Mutating a nanobody against an AsnC family regulator

The starting design is a 112-residue nanobody that sits on its target, an AsnC family transcriptional regulator from Chloroflexota, using both its framework and its CDR loops. All structures and binding effects here are computed, not measured.

Target: MIHTTPKLSSFGNCTRSLQMPTKAFILIEVQVGRANQVAGSLRLLPEVSSAEVVTGTFDIIASIEVSNMAAMADLVTSQMQSIRGVIKTITCVTAG

Starting nanobody: EVQLVESGGGLVQAGGSLRLSCVASGITLSGNFLAWYRQPPGNERDWVATIDDSGTYYADSVKGRFTVSRDNAKNTLYLQMNSLEPEDTATYYCWDGNNKIWGQGTLVTVSS

Backbone model:
Amino acid sequence: MIHTTPKLSSFGNCTRSLQMPTKAFILIEVQVGRANQVAGSLRLLPEVSSAEVVTGTFDIIASIEVSNMAAMADLVTSQMQSIRGVIKTITCVTAG
Amino acid sequence: EVQLVESGGGLVQAGGSLRLSCVASGITLSGNFLAWYRQPPGNERDWVATIDDSGTYYADSVKGRFTVSRDNAKNTLYLQMNSLEPEDTATYYCWDGNNKIWGQGTLVTVSS
């Protein structure tokens, strides 16, 4: 009569007990004509929750969540800045 | 069923080497954005390495020691890990960005 799997899965409670994730917005300047392609490449990254093509001084605003500041530096310098068409990035870590 | 399955983890002494495999079923890996992540005990999942159609990329902490590659014929992503250090201890996960899917993970323990 029992079909229950006694699987109360743990949902990565480690993240809540030891470290809080770091959220940031990355302002991205891209080569002319590359905004949509770069935004698409950013969205392939699991840390990127959104990437929006915008008007203004920068071409894309990406929202990201990483485990700590060292992970943020790795993501930005090694993955985001390496995307073909990216000229520069500015990292805006959330204040609140 | 669509899934990614990692294997090759285990216990190794510092300075040793391991090769991890991530085999896909129900999807093809060819041409996709593929990455390795790791979750150290008590911490969140961190990026390790990426392979896509433009090349390979590595986190600073693993450059020169780890190599990501893929074998399209075997539908498999690899991570060669050399010169392992205790801080490399983690559960390693593969990620396919095109299909938005994670593997189950394989545990690597590096003892000093």

Numbering is sequential along each chain. The binder's Phe33, Tyr37, Trp95, Lys100 and Trp102 gather around the target's Arg43 to Glu47. Binder Trp47, Thr50, Tyr57 and Tyr58 meet a helical stretch between target Asp74 and Ser82, while binder Glu44 and Asp46 reach target Ser67. Each variant is made from, and compared with, the best design so far, called the incumbent.

Binder Tyr57, in CDR2, rests against target Ser82. Does Tyr57Gln make a better binder? No, the two are predicted to be on par, and tyrosine stays. Glutamine only grazes target Ser78, Gln79 and Ser82, so the aromatic ring seems dispensable.

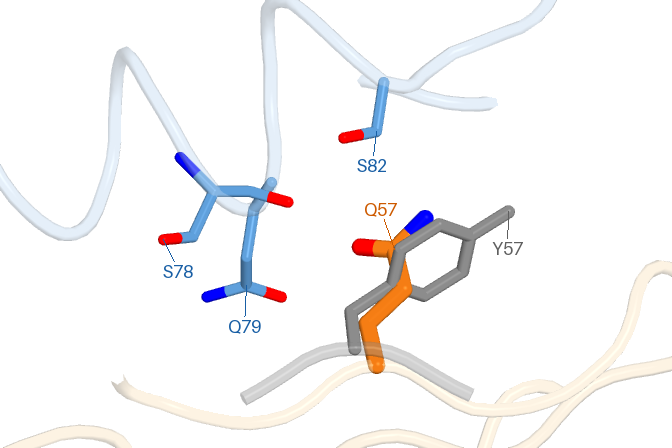
Tyr57Gln near target Ser78, Gln79 and Ser82, with the old side chain gray, the new one orange and target residues blue. These views use one predicted model apiece and draw its polar contacts as dashes; the description keeps to bonds found in a majority of the models.

Binder Thr50, also in CDR2, hydrogen-bonds to target Gln79, and Tyr57 lies on Ser82. How is binding affected by Thr50Glu/Tyr57Pro? Very negatively, in the prediction, and no reliable pose emerges. An added charge or proline's backbone constraint could each be responsible.

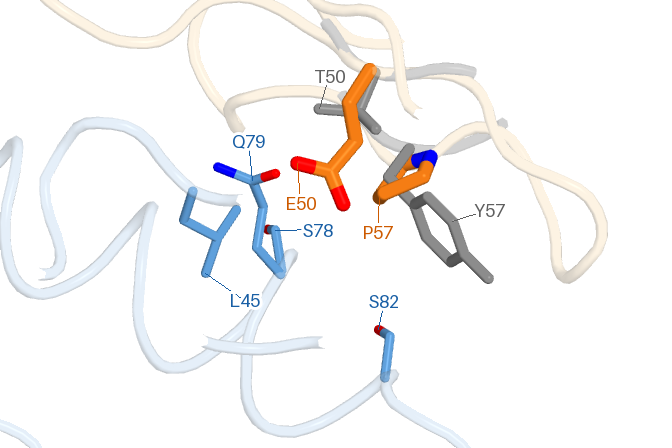
Thr50Glu/Tyr57Pro laid onto the incumbent's pose, with target Leu45, Ser78, Gln79 and Ser82.

In CDR3, Trp95 packs against target Pro46 and hydrogen-bonds to the Leu44 backbone. What does Trp95Met do to the strength of the complex? It is predicted to weaken it greatly, leaving the placement uncertain. Methionine has neither the flat ring nor the NH donor, and probably cannot take over either job.

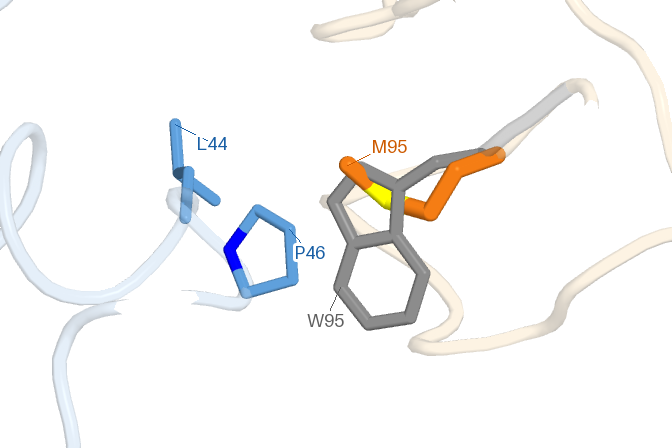
Trp95Met laid onto the incumbent's pose, with target Leu44 and Pro46.

Phe33, in CDR1, covers target Leu44 and Leu45, while Tyr57 touches Ser82. Is Phe33Ile/Tyr57Glu a better binder? No, it is predicted to be far poorer, with no dependable pose. Branched isoleucine may fit the leucines badly, or glutamate's charge may be unwelcome; the pair cannot tell us which.

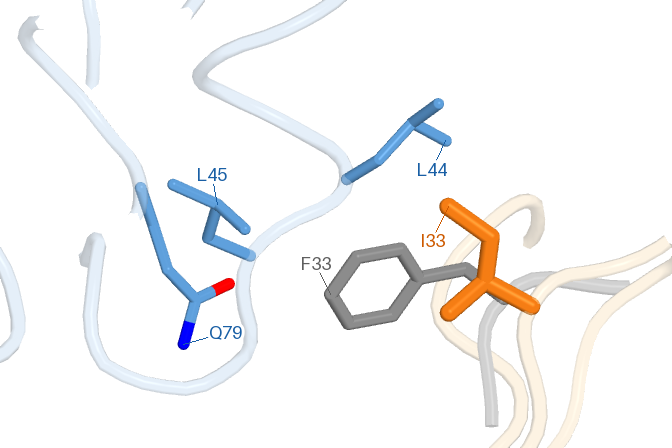
Phe33Ile, from Phe33Ile/Tyr57Glu, with target Leu44, Leu45 and Gln79.

Ala59 in CDR2 just brushes target Asp74, as Gly97 in CDR3 does Leu44. How does binding respond to Ala59Ile/Gly97Pro? It is predicted to suffer badly, and the pose becomes unclear. Isoleucine would bring greasy bulk toward a carboxylate, and proline could distort CDR3.

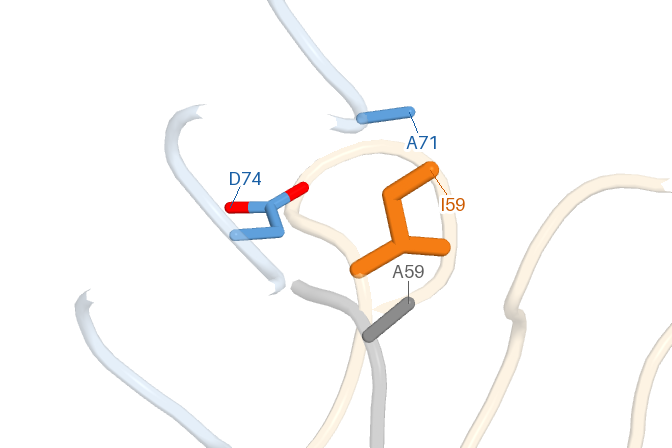
Ala59Ile, from Ala59Ile/Gly97Pro, with target Ala71 and Asp74.

Ser54, in CDR2, has no lasting target contact, and Tyr57 sits on Ser82. What does Ser54Asp/Tyr57Leu do to the complex? It greatly strengthens it in the prediction, and this variant becomes the incumbent. Asp54 forms a salt bridge with target Arg84, while Leu57 keeps the packing on Ser82. The new charge pair is an appealing explanation, though neither mutation is tested alone.

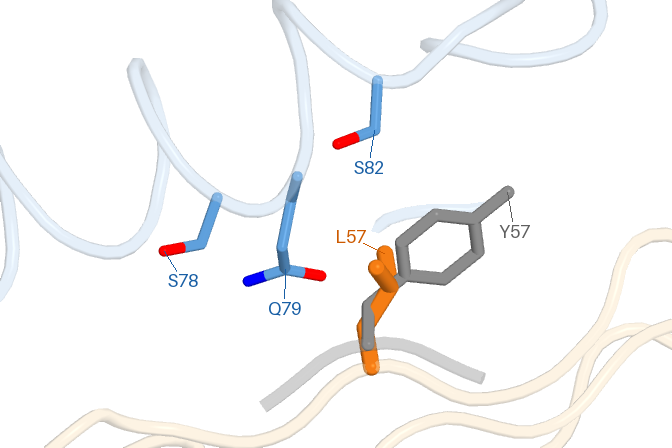
Tyr57Leu, from Ser54Asp/Tyr57Leu, with target Ser78, Gln79 and Ser82.

In CDR3, Asn98 skims target Leu44 and Lys100 hydrogen-bonds to the Arg43 backbone. Does Asn98Gln/Lys100Arg bind better? No, predicted binding is about level, so the incumbent stays. The longer Gln98 packs on Leu44 and Arg100 keeps the backbone bond, but the added contact brings no evident gain.

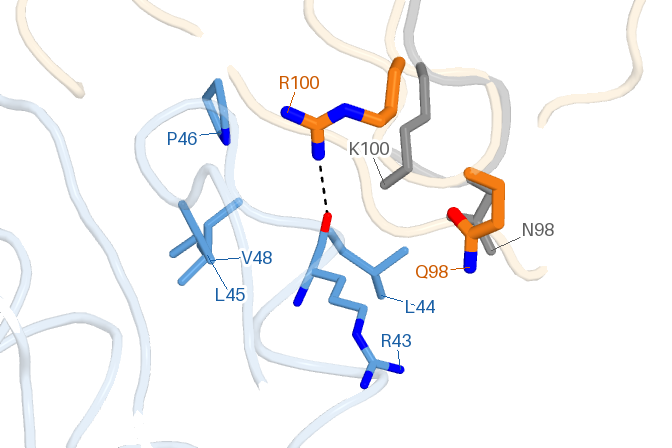
Asn98Gln/Lys100Arg with target Arg43, Leu44, Leu45, Pro46 and Val48.

Gly97 and Asn98 both touch target Leu44 only lightly. How is binding affected by Gly97Leu/Asn98Leu? The predicted effect is strongly negative, with no trustworthy pose. Leucines might seem natural partners for a leucine, but the loop may not accommodate a side chain at 97.

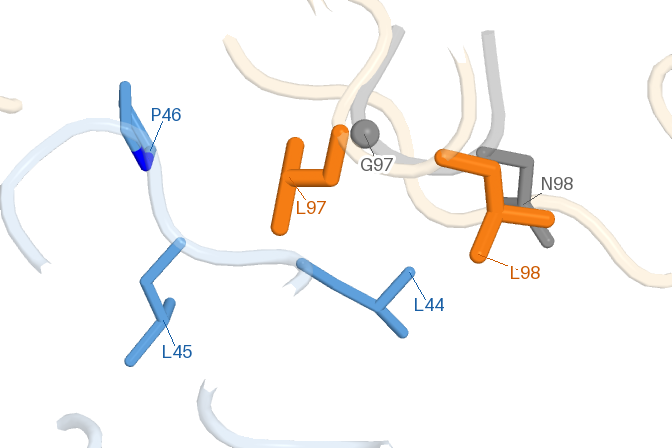
Gly97Leu/Asn98Leu laid onto the incumbent's pose, with target Leu44, Leu45 and Pro46.

Lys100 donates its hydrogen bond to the backbone of target Arg43. What does Lys100Arg alone do to the strength of the complex? Nothing notable is predicted, and lysine stays. Arginine bonds to the backbones of both Arg43 and Leu45, yet either long, positive donor appears sufficient.

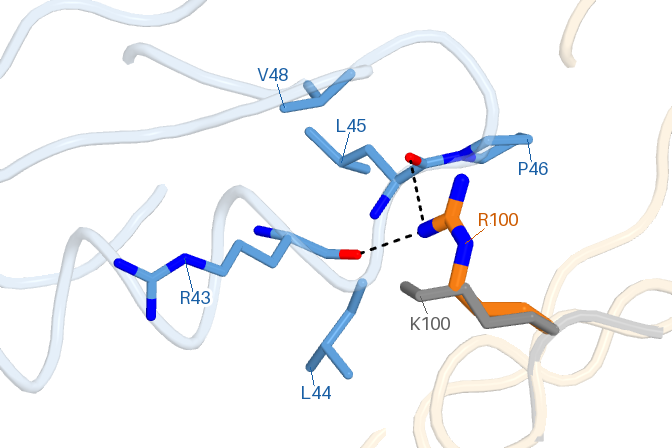
Lys100Arg, with the incumbent laid onto the new pose, beside target Arg43, Leu44, Leu45, Pro46 and Val48.

In the incumbent, Ala59 makes no steady contact and Asn98 grazes target Leu44. Is Ala59Thr/Asn98Gln the better binder? Yes, it is predicted to be, and both mutations are carried forward. Thr59 hydrogen-bonds to target Asp74, and Gln98 packs on Leu44. Since Gln98 brought no gain alongside Arg100, the hydroxyl meeting the carboxylate is the likelier cause, though it is not isolated.

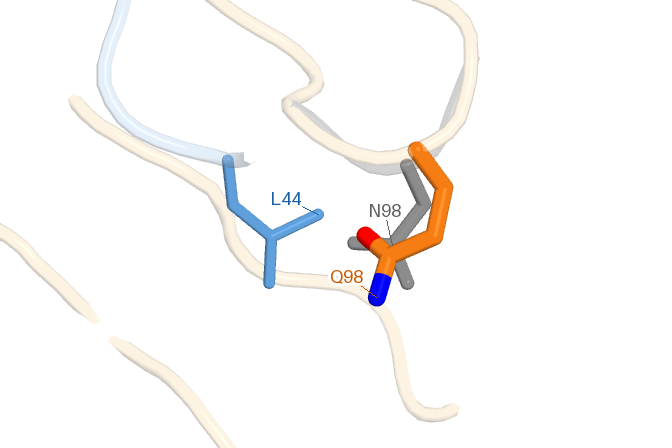
Asn98Gln, from Ala59Thr/Asn98Gln, with target Leu44.

Thr50 now only just reaches target Gln79, while Thr59 bonds to Asp74. How does binding fare with Thr50Ile/Thr59Ser? Much worse, by prediction, and without a convincing pose. Serine keeps a hydroxyl whereas isoleucine loses one, which casts suspicion on position 50, but Thr59's methyl group could matter too.

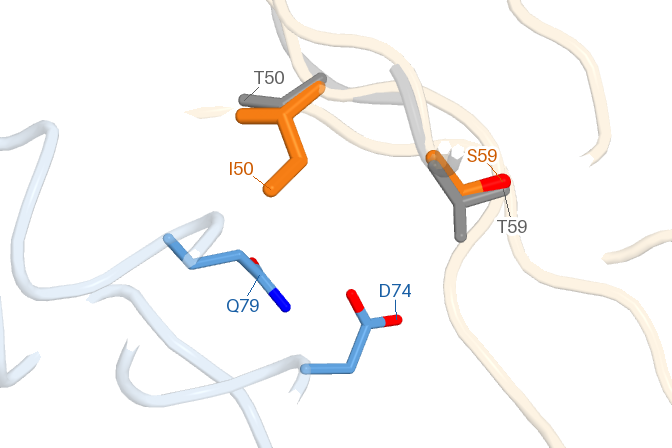
Thr50Ile/Thr59Ser laid onto the incumbent's pose, with target Asp74 and Gln79.

Phe33 still lies against target Leu44 and Leu45. What does Phe33Met do to the complex? It is predicted to strengthen it, making this the new incumbent. Met33 touches the same two leucines, so the contacts alone do not explain the gain. A flexible, unbranched chain may simply fit them more closely.

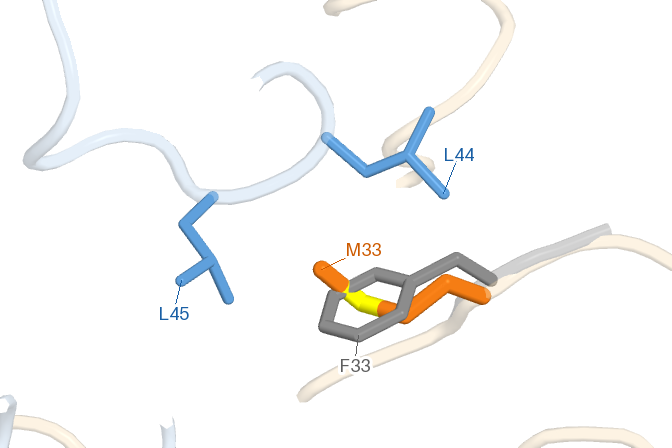
Phe33Met with target Leu44 and Leu45.

Leu57 packs against target Ser82, and Gly97 is at the edge of Leu44. Does Leu57Met/Gly97Asn improve the binder? No, predicted binding is far poorer and no pose is well supported. Position 57 has accepted quite different side chains, so the loss of glycine is the likelier problem.

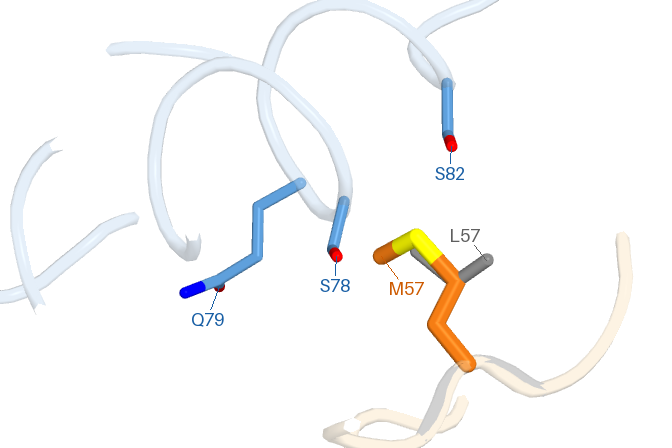
Leu57Met, from Leu57Met/Gly97Asn, laid onto the incumbent's pose, with target Ser78, Gln79 and Ser82.

Lys100 retains its bond to the target's Arg43 backbone. How is binding affected by Lys100Trp? It drops sharply in the prediction, leaving the pose in doubt. A rigid, uncharged ring probably cannot reach the backbone as lysine and arginine do.

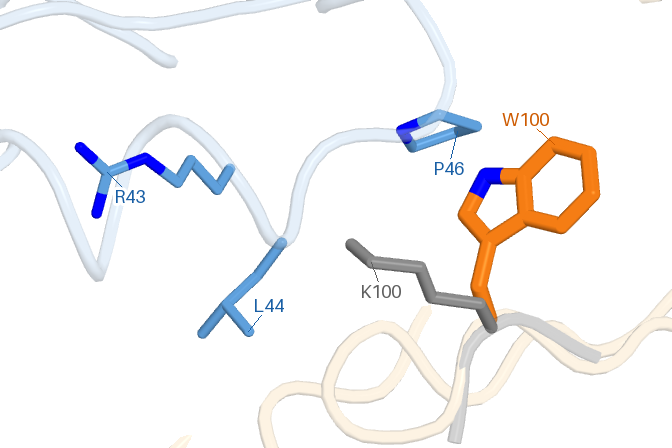
Lys100Trp laid onto the incumbent's pose, with target Arg43, Leu44 and Pro46.

Trp95 holds target Pro46 and the Leu44 backbone, and Gly97 brushes Leu44. What does Trp95Tyr/Gly97Leu do to the strength of the complex? A large weakening is predicted, with no clear placement. Tyrosine is aromatic but positions its donor differently, and Leu97 may disturb the loop, so the blame cannot be divided.

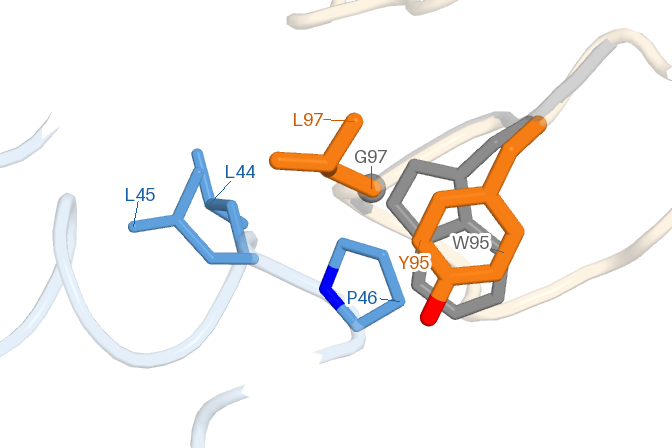
Trp95Tyr/Gly97Leu laid onto the incumbent's pose, with target Leu44, Leu45 and Pro46.

Thr50 has only its faint contact with target Gln79. Is the Thr50Ala version a better binder? No, it is expected to be far poorer, and it yields no reliable pose. So slight a contact does not explain this. Threonine may instead support the binder's own surface, which would also fit the losses in the variants carrying glutamate or isoleucine here.

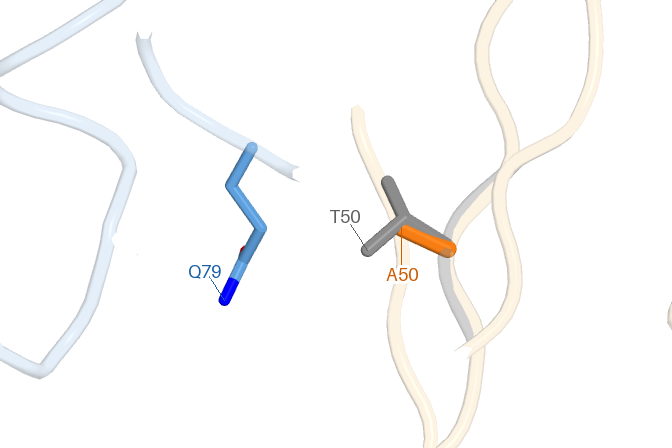
Thr50Ala laid onto the incumbent's pose, with target Gln79.

Asp54 lies against target Arg84 in the incumbent. How does Asp54Leu affect binding? Negatively, according to the prediction, so aspartate stays. Leucine still packs on Arg84, suggesting that a negative charge near the arginine offers something that contact alone does not.

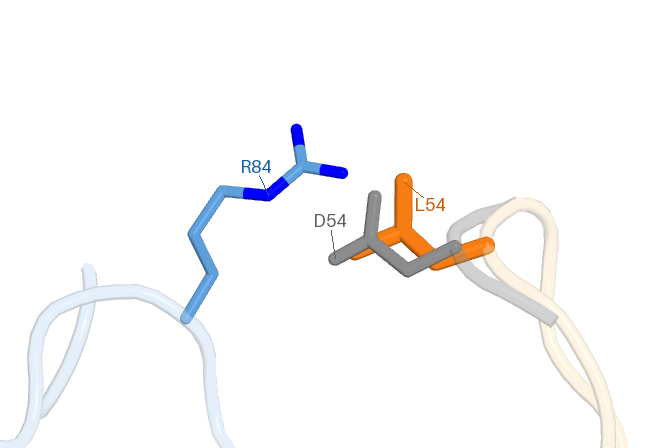
Asp54Leu with target Arg84.

Gly97 makes only glancing contact with target Leu44. What does Gly97Ser do to the complex? It is predicted to weaken it greatly, with no dependable pose. Even a small side chain is costly on its own, so CDR3 may need a backbone shape or tight clearance that only glycine allows. That would fit every variant mutated here.

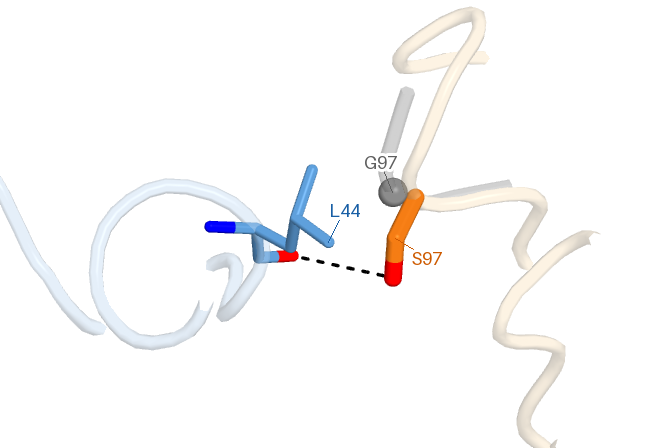
Gly97Ser with target Leu44.

The best design overall carries Phe33Met/Ser54Asp/Tyr57Leu/Ala59Thr/Asn98Gln. It is predicted to bind far better than the start, and its interface is modelled with confidence.

Final nanobody: EVQLVESGGGLVQAGGSLRLSCVASGITLSGNMLAWYRQPPGNERDWVATIDDDGTLYTDSVKGRFTVSRDNAKNTLYLQMNSLEPEDTATYYCWDGQNKIWGQGTLVTVSS

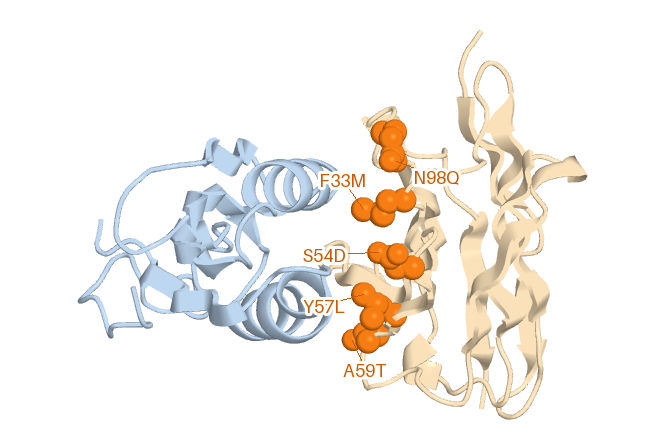
The final complex, with the target pale blue, the binder pale orange and the side chains that differ from the start as orange spheres.

Around the target's Leu44, Leu45 and Pro46, the predictions favor nonpolar packing combined with hydrogen bonds to the backbone. That means methionine at binder position 33, tryptophan at 95 and lysine or arginine at 100, with Gln98 resting on Leu44. The framework's Tyr37 and Trp102 on target Pro46, Tyr37's bond to Glu47, Glu44 on Ser67, and Trp47 on Asp74, Ser78 and Gln79 all persist, though none is tested by mutation.

On the CDR2 side, the favored design offers a negative charge at 54 for target Arg84, a threonine hydroxyl at 59 for Asp74, and leucine at the more tolerant position 57 for Ser82. The predictions argue against replacing Trp95, putting a bulky ring at 100 or removing the charge at 54. They also favor leaving Thr50 and Gly97 alone: both make little contact with the target, yet every variant that changes either is predicted to bind far worse.